# Tuning a nanobody against a SnoaL-like domain-containing protein

The target was a SnoaL-like domain-containing protein, and the binder was a nanobody (VHH). All structures and binding effects described here were computed, and only experiments could confirm them.

Target sequence: MDIRSTLIELCEAFNAHDLDRIMACFSDDCVLEMPRGSKPWGSRLEGKADVRAALATRFEGLPDVHYGKSEHFVDEAADTGMSKWTLTGTTREGVKKEVRGCDFYTFRDGKVTRKDSYWKIVE

Starting nanobody: QLQLVESGGGLVQAGGSLRLSCTASGSTDSMGWFRQGPGKEREFVAVIGLYTGGIYYVDSVKGRFTISRDNAKNTLYLQMNSLKSEDTAVYYCAATRTIDLDQFYWGKGTRVTVSS

Here is the predicted structure of the unmutated complex.
Amino acid sequence: MDIRSTLIELCEAFNAHDLDRIMACFSDDCVLEMPRGSKPWGSRLEGKADVRAALATRFEGLPDVHYGKSEHFVDEAADTGMSKWTLTGTTREGVKKEVRGCDFYTFRDGKVTRKDSYWKIVE
Amino acid sequence: QLQLVESGGGLVQAGGSLRLSCTASGSTDSMGWFRQGPGKEREFVAVIGLYTGGIYYVDSVKGRFTISRDNAKNTLYLQMNSLKSEDTAVYYCAATRTIDLDQFYWGKGTRVTVSS
């Protein structure tokens, strides 16, 4: 599957809240860098089990989360891709969330090896 | 900020059992356990969701460890059975809050030593 097709599949899988479809796009040694943490790179999670656990918490906290208005950018020669989107969702307490963000992806052998996430801060 | 306080660590013989506890100072959406063995990176152990009760384990502990949560007490438990020397680590409680999207909160950790 080429990089653009993988980015499209990831967006669809995230919007379906389908962890199995999401994780099928990742390599066994994948890395997730979350947008917040105590380090310049946020919070880093390594390996499919850690990444799956982190992504599951998103769907737990925002059961209607949706990544809309998605645009994808691909550099085939560099094995990289980027997706930008608008995240919407409602917390279980009824608080509505809307935030723009983007993800930078690194690929190897058709699989995501790194997902580096950046979110706008909504104050 | 959300505070997480672990307890229940200690020295135990291989094959033995321990139960870890973690109390959160406020509401959480998911809670879990990570561990850091000597000279190793911190790694995922288990997580449980508040609302669905969804549970995920790292393969190396499946069938031996059980995660559970008492929502009324904001307390997370990890029952560790059939302990092996490779389970020796500092165990960290972790939690997420929806209001703080994509942020893990971490406890200070509790030490588990499994002797042969």
């Amino acid at each position: 599957m080429d990089i653009r097709s993988t980015l499209i599949e990831l967006c669809e899988a995230f919007n379906a809240h389908d962890l199995d479809r999401i994780m099928a796009c990742f390599s066994d040694d994948c890395v997730l860098e979350m947008p917040r943490g105590s380090k310049p790179w946020g919070s880093r999670l390594e390996g499919k089990a850690d990444v799956r656990a982190a992504l599951a918490t998103r769907f737990e906290g925002l059961p209607d989360v949706h990544y809309g208005k998605s645009e994808h950018f691909v550099d085939e020669a560099a094995d990289t891709g980027m997706s930008k989107w608008t995240l919407t969702g409602t917390t279980r307490e009824g608080v509505k969330k809307e935030v723009r963000g983007c993800d930078f992806y690194t690929f190897r052998d058709g699989k995501v090896t790194r997902k580096d996430s950046y979110w706008k801060i909504v104050e | 900020q959300l505070q997480l306080v672990e307890s229940g660590g200690g020295l135990v013989q291989a094959g033995g059992s321990l139960r870890l506890s973690c109390t959160a100072s406020g509401s959480t959406d998911s809670m879990g356990w990570f561990r850091q063995g000597p000279g190793k990176e911190r790694e995922f152990v288990a997580v449980i969701g508040l609302y669905t009760g969804g549970i995920y384990y790292v393969d190396s502990v499946k069938g031996r460890f059980t995660i559970s949560r008492d929502n009324a007490k904001n307390t997370l438990y990890l029952q560790m059975n059939s302990l092996k020397s490779e389970d020796t680590a500092v165990y960290y409680c972790a939690a997420t809050r929806t209001i703080d999207l994509d942020q893990f909160y971490w406890g200070k950790g509790t030490r588990v030593t499994v002797s042969s």

Residues are numbered sequentially along each chain, without an antibody numbering scheme.

In the starting model, the nanobody lay across a helical stretch of the target running from Ala49 to Gly61, covering it with binder residues that included Ser30, Phe44, Tyr56 and Thr96. Binder positions 50 to 52 gathered around target Glu60. The nanobody's third binding loop, CDR3, reached target Leu62, Lys97 and Trp119 and the segment from Met34 to Arg36.

Each mutant was compared with the best design so far, called the reference, which at first was the starting nanobody.

## Tyr51Asp

Binder Tyr51 rested against target Glu60 and Arg92, with a backbone hydrogen bond to Glu60 and a hydrogen bond to Glu93. Replacing it with aspartate was predicted to be severely damaging. The mutant could not be placed reliably on the target. Losing the ring probably mattered, and a negative charge near these glutamates may have added repulsion.

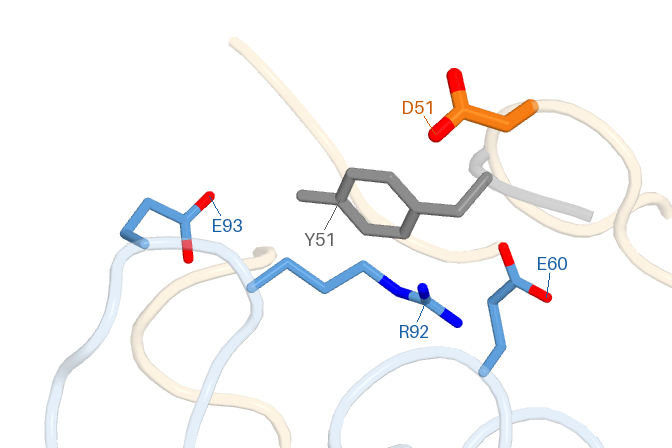
Tyr51Asp laid onto the reference pose, with the old side chain in gray, the new one in orange, and target Glu60, Arg92 and Glu93 in blue. Only one of the repeated predictions is pictured each time, with dashes for its possible hydrogen bonds; the text goes by what most predictions agree on, which may be fewer bonds.

## Tyr51Gln

The same tyrosine, beside target Glu60, Arg92 and Glu93, became glutamine. This too was predicted to be very damaging, and no dependable binding arrangement emerged. Glutamine is neutral and can form hydrogen bonds, so charge repulsion alone seemed unable to explain the sensitivity of this position.

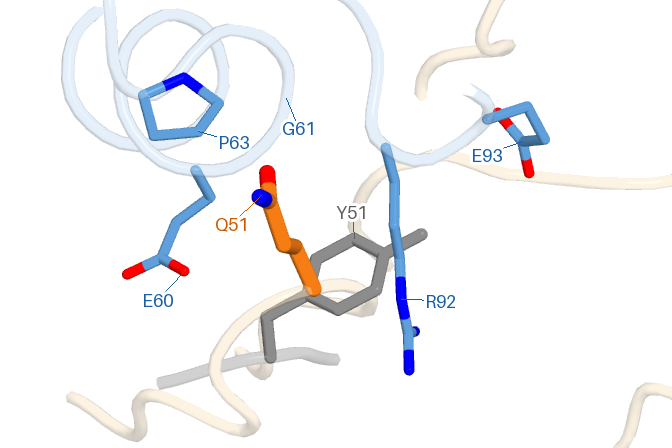
Tyr51Gln with target Glu60, Arg92, Glu93 and their neighbors.

## Gly49Lys/Tyr51Thr

Binder Gly49, which only grazed target Glu60, became lysine, while threonine replaced Tyr51 against Glu60, Arg92 and Glu93. The pair was predicted to be strongly damaging and left the nanobody's placement uncertain. Crowding at position 49, loss of the ring, or both could have been responsible.

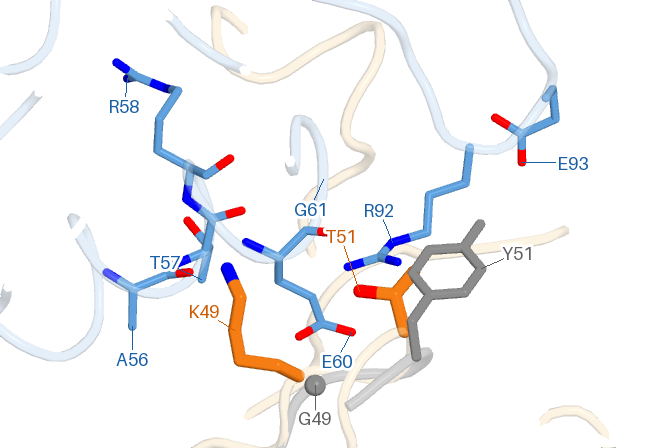
Gly49Lys/Tyr51Thr laid onto the reference pose, near target Thr57, Glu60, Arg92 and Glu93.

## Tyr51Arg/Leu101Tyr

This mutant put arginine where Tyr51 had met target Glu60, Arg92 and Glu93, and tyrosine where Leu101 had touched target Leu62, Lys97 and Trp119. The combination was predicted to be damaging, with no trustworthy contacts to inspect. Arginine might complement the glutamates but would also approach Arg92, and its effect could not be separated from the added bulk at position 101.

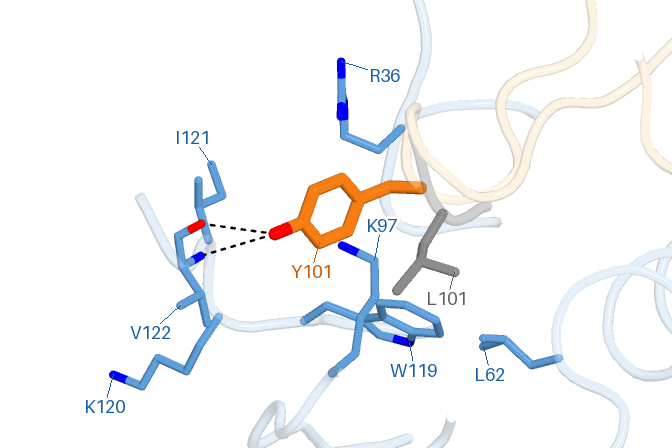
Leu101Tyr among target residues including Arg36, Leu62, Lys97 and Trp119.

## Asp102Gly

Binder Asp102 formed a salt bridge with target Arg58 and fitted against Met34, Pro35 and Trp119. A change to glycine was predicted to be damaging, and the complex became poorly defined. Removing the side chain would sacrifice both charge pairing and packing, and might also loosen the loop.

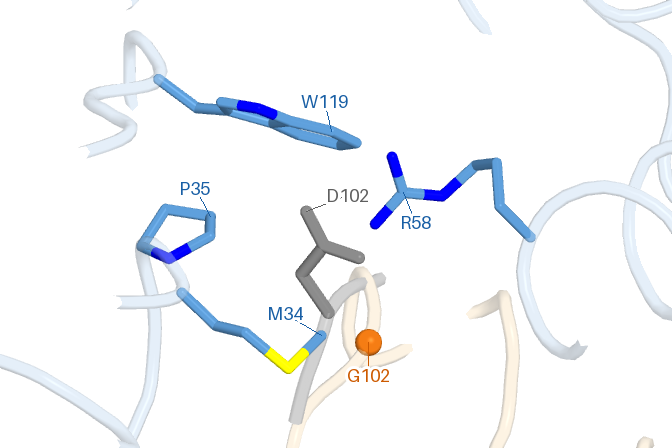
Asp102Gly with target Met34, Pro35, Arg58 and Trp119.

## Thr52Val

Valine replaced binder Thr52, which lay against target Glu60 and made both backbone and side-chain hydrogen bonds to it. The predicted effect was severely damaging, with no credible bound position. Valine is nearly the same shape as threonine but has a methyl in place of the hydroxyl, which pointed to the lost hydrogen bond as the cause.

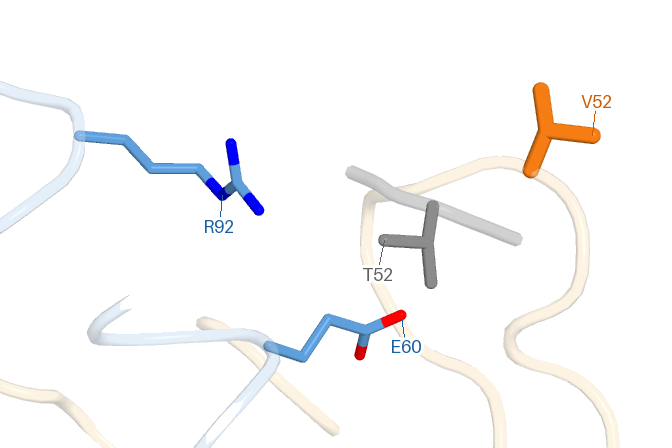
Thr52Val beside target Glu60 and Arg92.

## Asp100Glu

Binder Asp100, in marginal contact with target Arg36, was lengthened to glutamate. The edit was predicted to be tolerated, with no clear gain, and was not kept. Glu100 found no steady partner, although binder Gln103 gained a hydrogen bond to target Arg36. Exchanging one acid for another at the rim of the interface probably changed little.

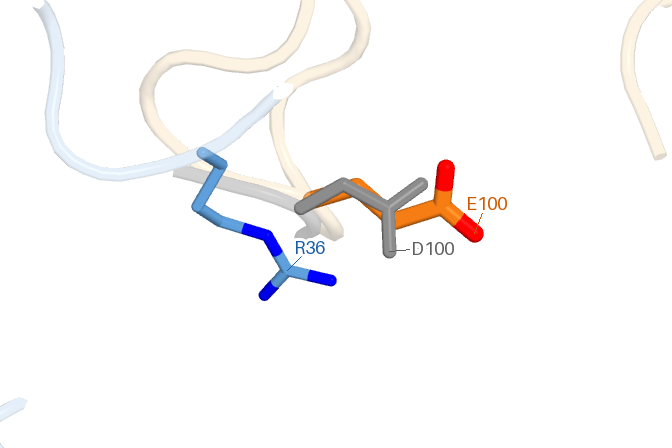
Asp100Glu near target Arg36.

## Tyr51Asn

Asparagine took the place of Tyr51 next to target Glu60, Arg92 and Glu93. It was predicted to be damaging, and the binding geometry was unresolved. The penalty was smaller than with aspartate or glutamine, but a small amide apparently could not stand in for the broad tyrosine ring.

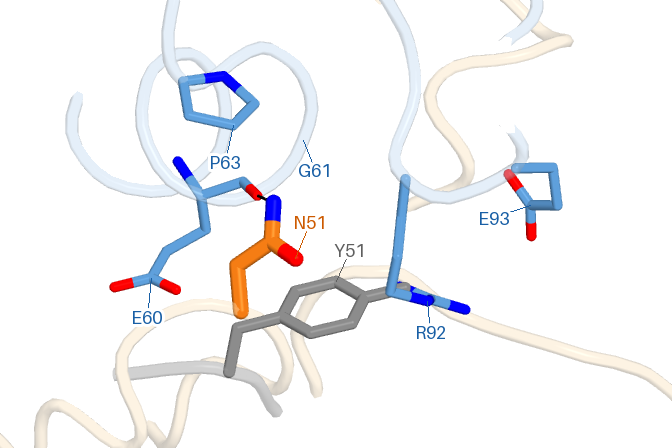
Tyr51Asn with target Glu60, Gly61, Pro63, Arg92 and Glu93.

## Phe104Met

Binder Phe104 covered a nonpolar patch formed by target Met34, Leu45 and Ala54. Substituting methionine was predicted to be damaging and yielded no reliable model of the complex. Methionine is also hydrophobic, so the patch may have preferred the flat, rigid surface of a ring to a flexible chain.

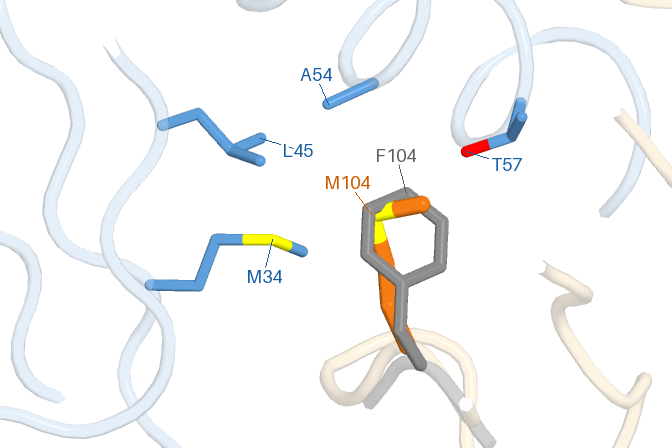
Phe104Met with target Met34, Leu45, Ala54 and Thr57.

## Gly49His

Binder Gly49, at the edge of contact with target Glu60, became histidine. This was predicted to be highly damaging, and the nanobody had no well-defined position on the target. Together with the earlier lysine-containing mutant, it suggested that there was little room here for a large side chain.

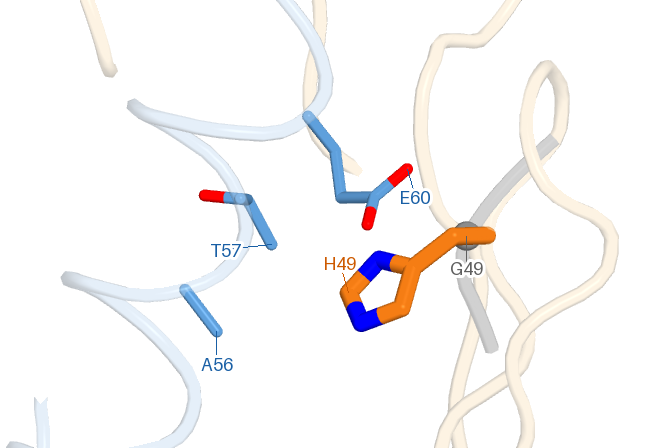
Gly49His near target Ala56, Thr57 and Glu60.

## Ile99Pro

Proline replaced binder Ile99, which only brushed target Lys97. Predicted to be tolerated but essentially neutral, the edit was left behind. Pro99 lightly touched target Arg36, binder Phe104 gained contact with target Thr57, and binder Asp29 no longer lay close to target Glu93. With so little contact in this reference, the isoleucine probably had little to lose.

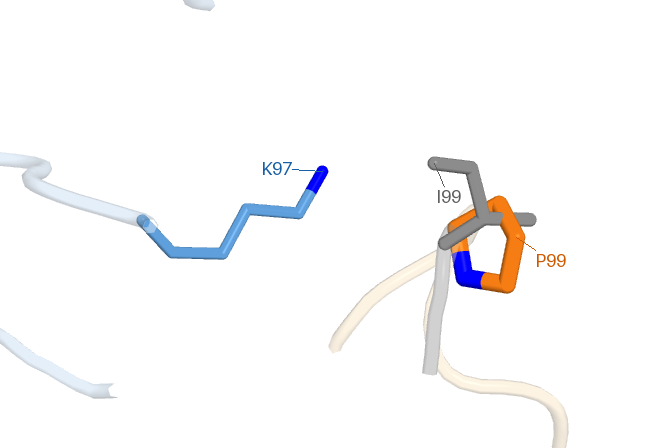
Ile99Pro beside target Lys97.

## Thr52Leu

Binder Thr52, a hydrogen-bond partner of target Glu60, was changed to leucine. The mutant was predicted to be damaging, and its contacts could not be established. Like valine, leucine lacks a hydroxyl to offer the glutamate, though nothing showed why its penalty was milder.

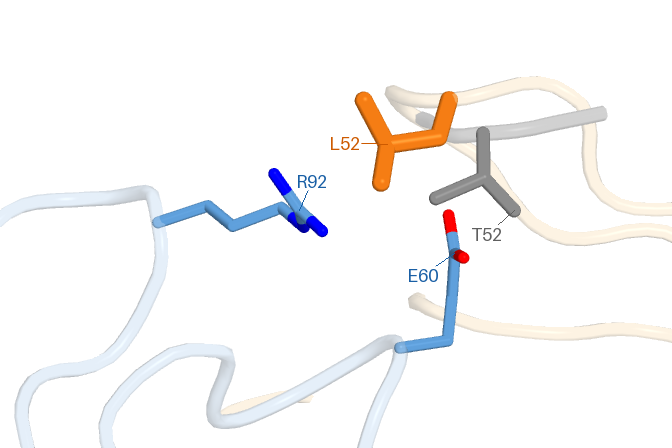
Thr52Leu with target Glu60 and Arg92.

## Thr98Gly

Binder Thr98, which leaned on target Leu62 and Thr91, became glycine. This edit was predicted to be strongly advantageous, and the mutant became the reference.

Gly98 only skimmed target Gly61, Leu62, Thr91 and Lys97, while binder Gln103 gained a hydrogen bond to target Arg36. That bond had also appeared with the neutral Asp100Glu, so it was unlikely to explain the gain alone. Glycine may have relieved crowding or allowed a backbone shape that seated CDR3 better.

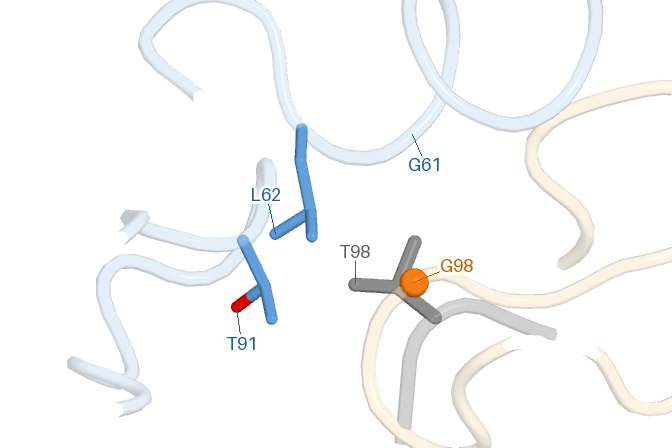
Thr98Gly with target Gly61, Leu62 and Thr91.

## Leu50Val/Leu101Ile

Binder Leu50, which had a backbone hydrogen bond to target Glu60, became valine. Binder Leu101, nestled against target Leu62, Lys97 and Trp119, became isoleucine. Together they were predicted to be advantageous, and both joined Thr98Gly in the reference.

The new residues kept the same partners, so the contacts did not explain the improvement. Branching closer to the backbone may have refined the fit, but neither edit could be credited separately.

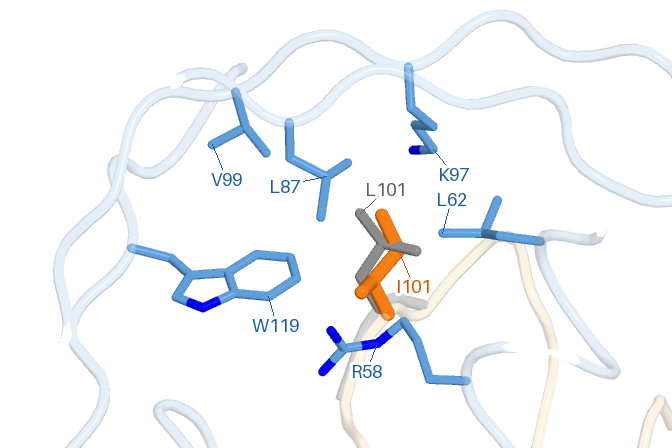
Leu101Ile among target residues including Leu62, Lys97 and Trp119.

## Asp29His/Ile99Trp

Histidine replaced binder Asp29, which touched target Gly61 and lay near the like-charged Glu93. Tryptophan replaced binder Ile99, which by now contacted target Val95 and made a backbone hydrogen bond to Lys97. The pair was predicted to be severely damaging.

His29 kept Gly61, reached target Arg92 and hydrogen-bonded to Glu93. Trp99, however, traded its position's former partners for target Leu62, and binder Ile101 lost contact with target Lys97. The bulky ring may have displaced CDR3, although neither edit was tested alone.

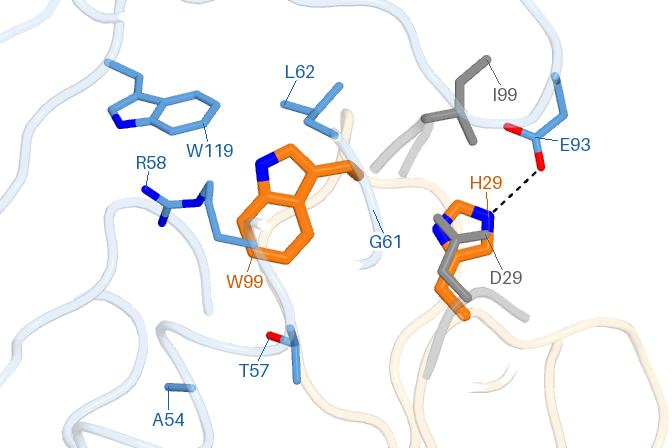
Asp29His/Ile99Trp with target residues including Gly61, Leu62, Glu93 and Trp119.

## Tyr51Asp/Ile99Ser

Binder Tyr51, now touching target Arg92 and retaining its backbone bond to Glu60, became aspartate. Binder Ile99, next to target Val95 and Lys97, became serine. This combination was predicted to be very damaging and gave no convincing complex. Tyr51Asp had been similarly costly on its own, so little could be inferred about the serine.

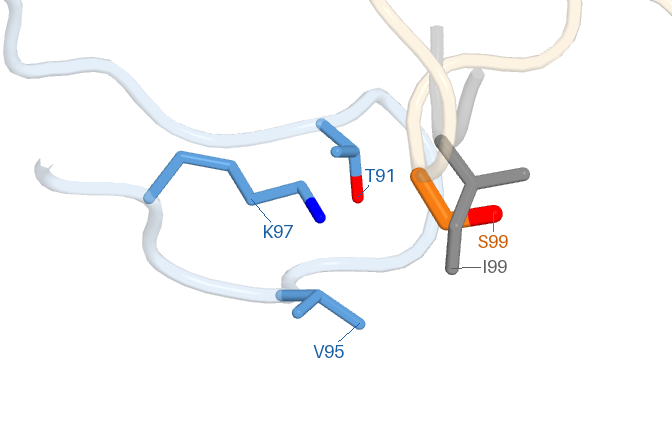
Ile99Ser near target Thr91, Val95 and Lys97.

## Gln103Tyr

Binder Gln103 lay against target Arg36 and hydrogen-bonded to it. Tyrosine at this position was predicted to be advantageous and was carried into the reference. Tyr103 kept the contact without the hydrogen bond, and binder Tyr56 gained contact with target Ala49. An aromatic ring can offer arginine a broad surface, which may have outweighed an exposed polar bond.

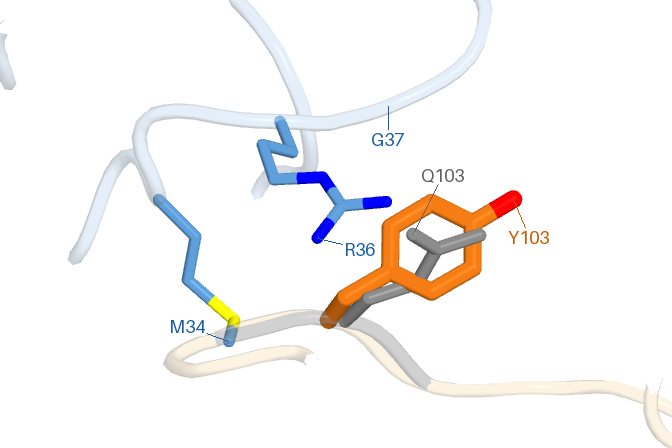
Gln103Tyr with target Met34, Arg36 and Gly37.

## Val50Asn

Binder Val50, linked to target Glu60 by a backbone hydrogen bond, became asparagine. The change was predicted to be tolerated without benefit, so valine stayed. The bond persisted, although contacts lapsed between binder Tyr56 and target Ala49 and between binder Ile99 and target Val95. An interaction through the backbone probably left some freedom in the choice of side chain.

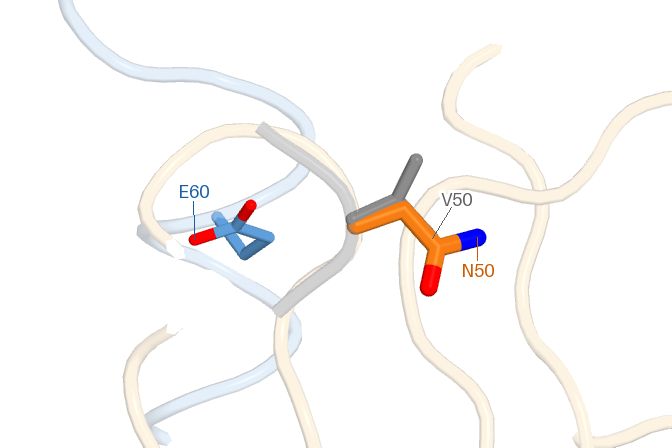
Val50Asn beside target Glu60.

## Asp29Asn

Asparagine replaced binder Asp29, which touched target Gly61 near the acidic Glu93. The edit was predicted to be neutral, and the reference was unchanged. Asn29 kept the Gly61 contact and removed the pairing of like charges, while binder Ile99 lost contact with target Val95. The repulsion may have been weak, or its relief offset by that loss.

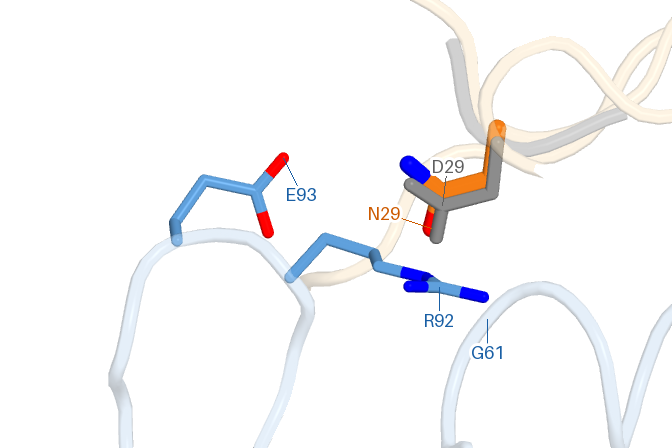
Asp29Asn with target Gly61, Arg92 and Glu93.

## The final design: Leu50Val/Thr98Gly/Leu101Ile/Gln103Tyr

The best design overall had this sequence: QLQLVESGGGLVQAGGSLRLSCTASGSTDSMGWFRQGPGKEREFVAVIGVYTGGIYYVDSVKGRFTISRDNAKNTLYLQMNSLKSEDTAVYYCAATRGIDIDYFYWGKGTRVTVSS

Its edits together were predicted to be strongly advantageous over the start, and its interface was modelled with confidence. In that model, binder Ile99 engaged target Val95 and Lys97, while target Arg36 met binder Tyr103 and formed a salt bridge with binder Asp100.

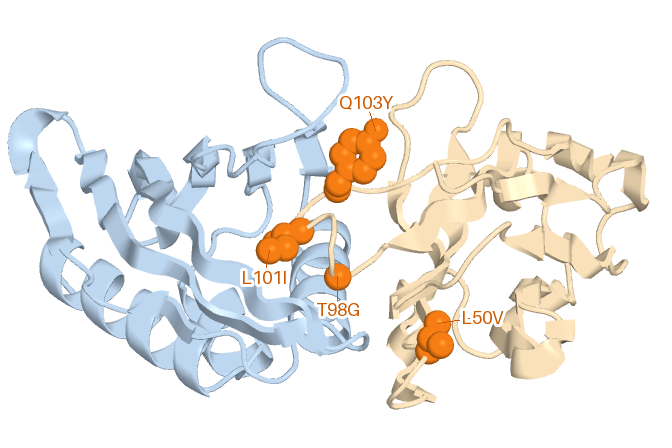
The whole final complex, with the target in pale blue, the binder in pale orange, and side chains that differ from the start as orange spheres.

## What this target wants from a binder

Around target Glu60, the predictions favored backbone hydrogen bonds from binder positions 50 to 52, supported by the hydroxyl of Thr52. They also favored glycine at position 49 and a tyrosine at 51 lying against target Arg92. Position 50 was more permissive, with valine and asparagine faring alike.

In CDR3, the predictions favored glycine at 98, an acid at 102 facing target Arg58, tyrosine at 103 against target Arg36, and phenylalanine at 104 over target Met34 and Ala54. A branched aliphatic residue suited position 101 beside target Leu62 and Trp119, with isoleucine preferred in combination with binder Val50.

The changes to avoid, by these predictions, were bulk at position 49, replacement of Tyr51, nonpolar residues at 52, and loss of the acid at 102 or the ring at 104. Histidine at 29 combined with tryptophan at 99 was also disfavored, while conservative edits at 29 and 100 brought no expected gain in binding.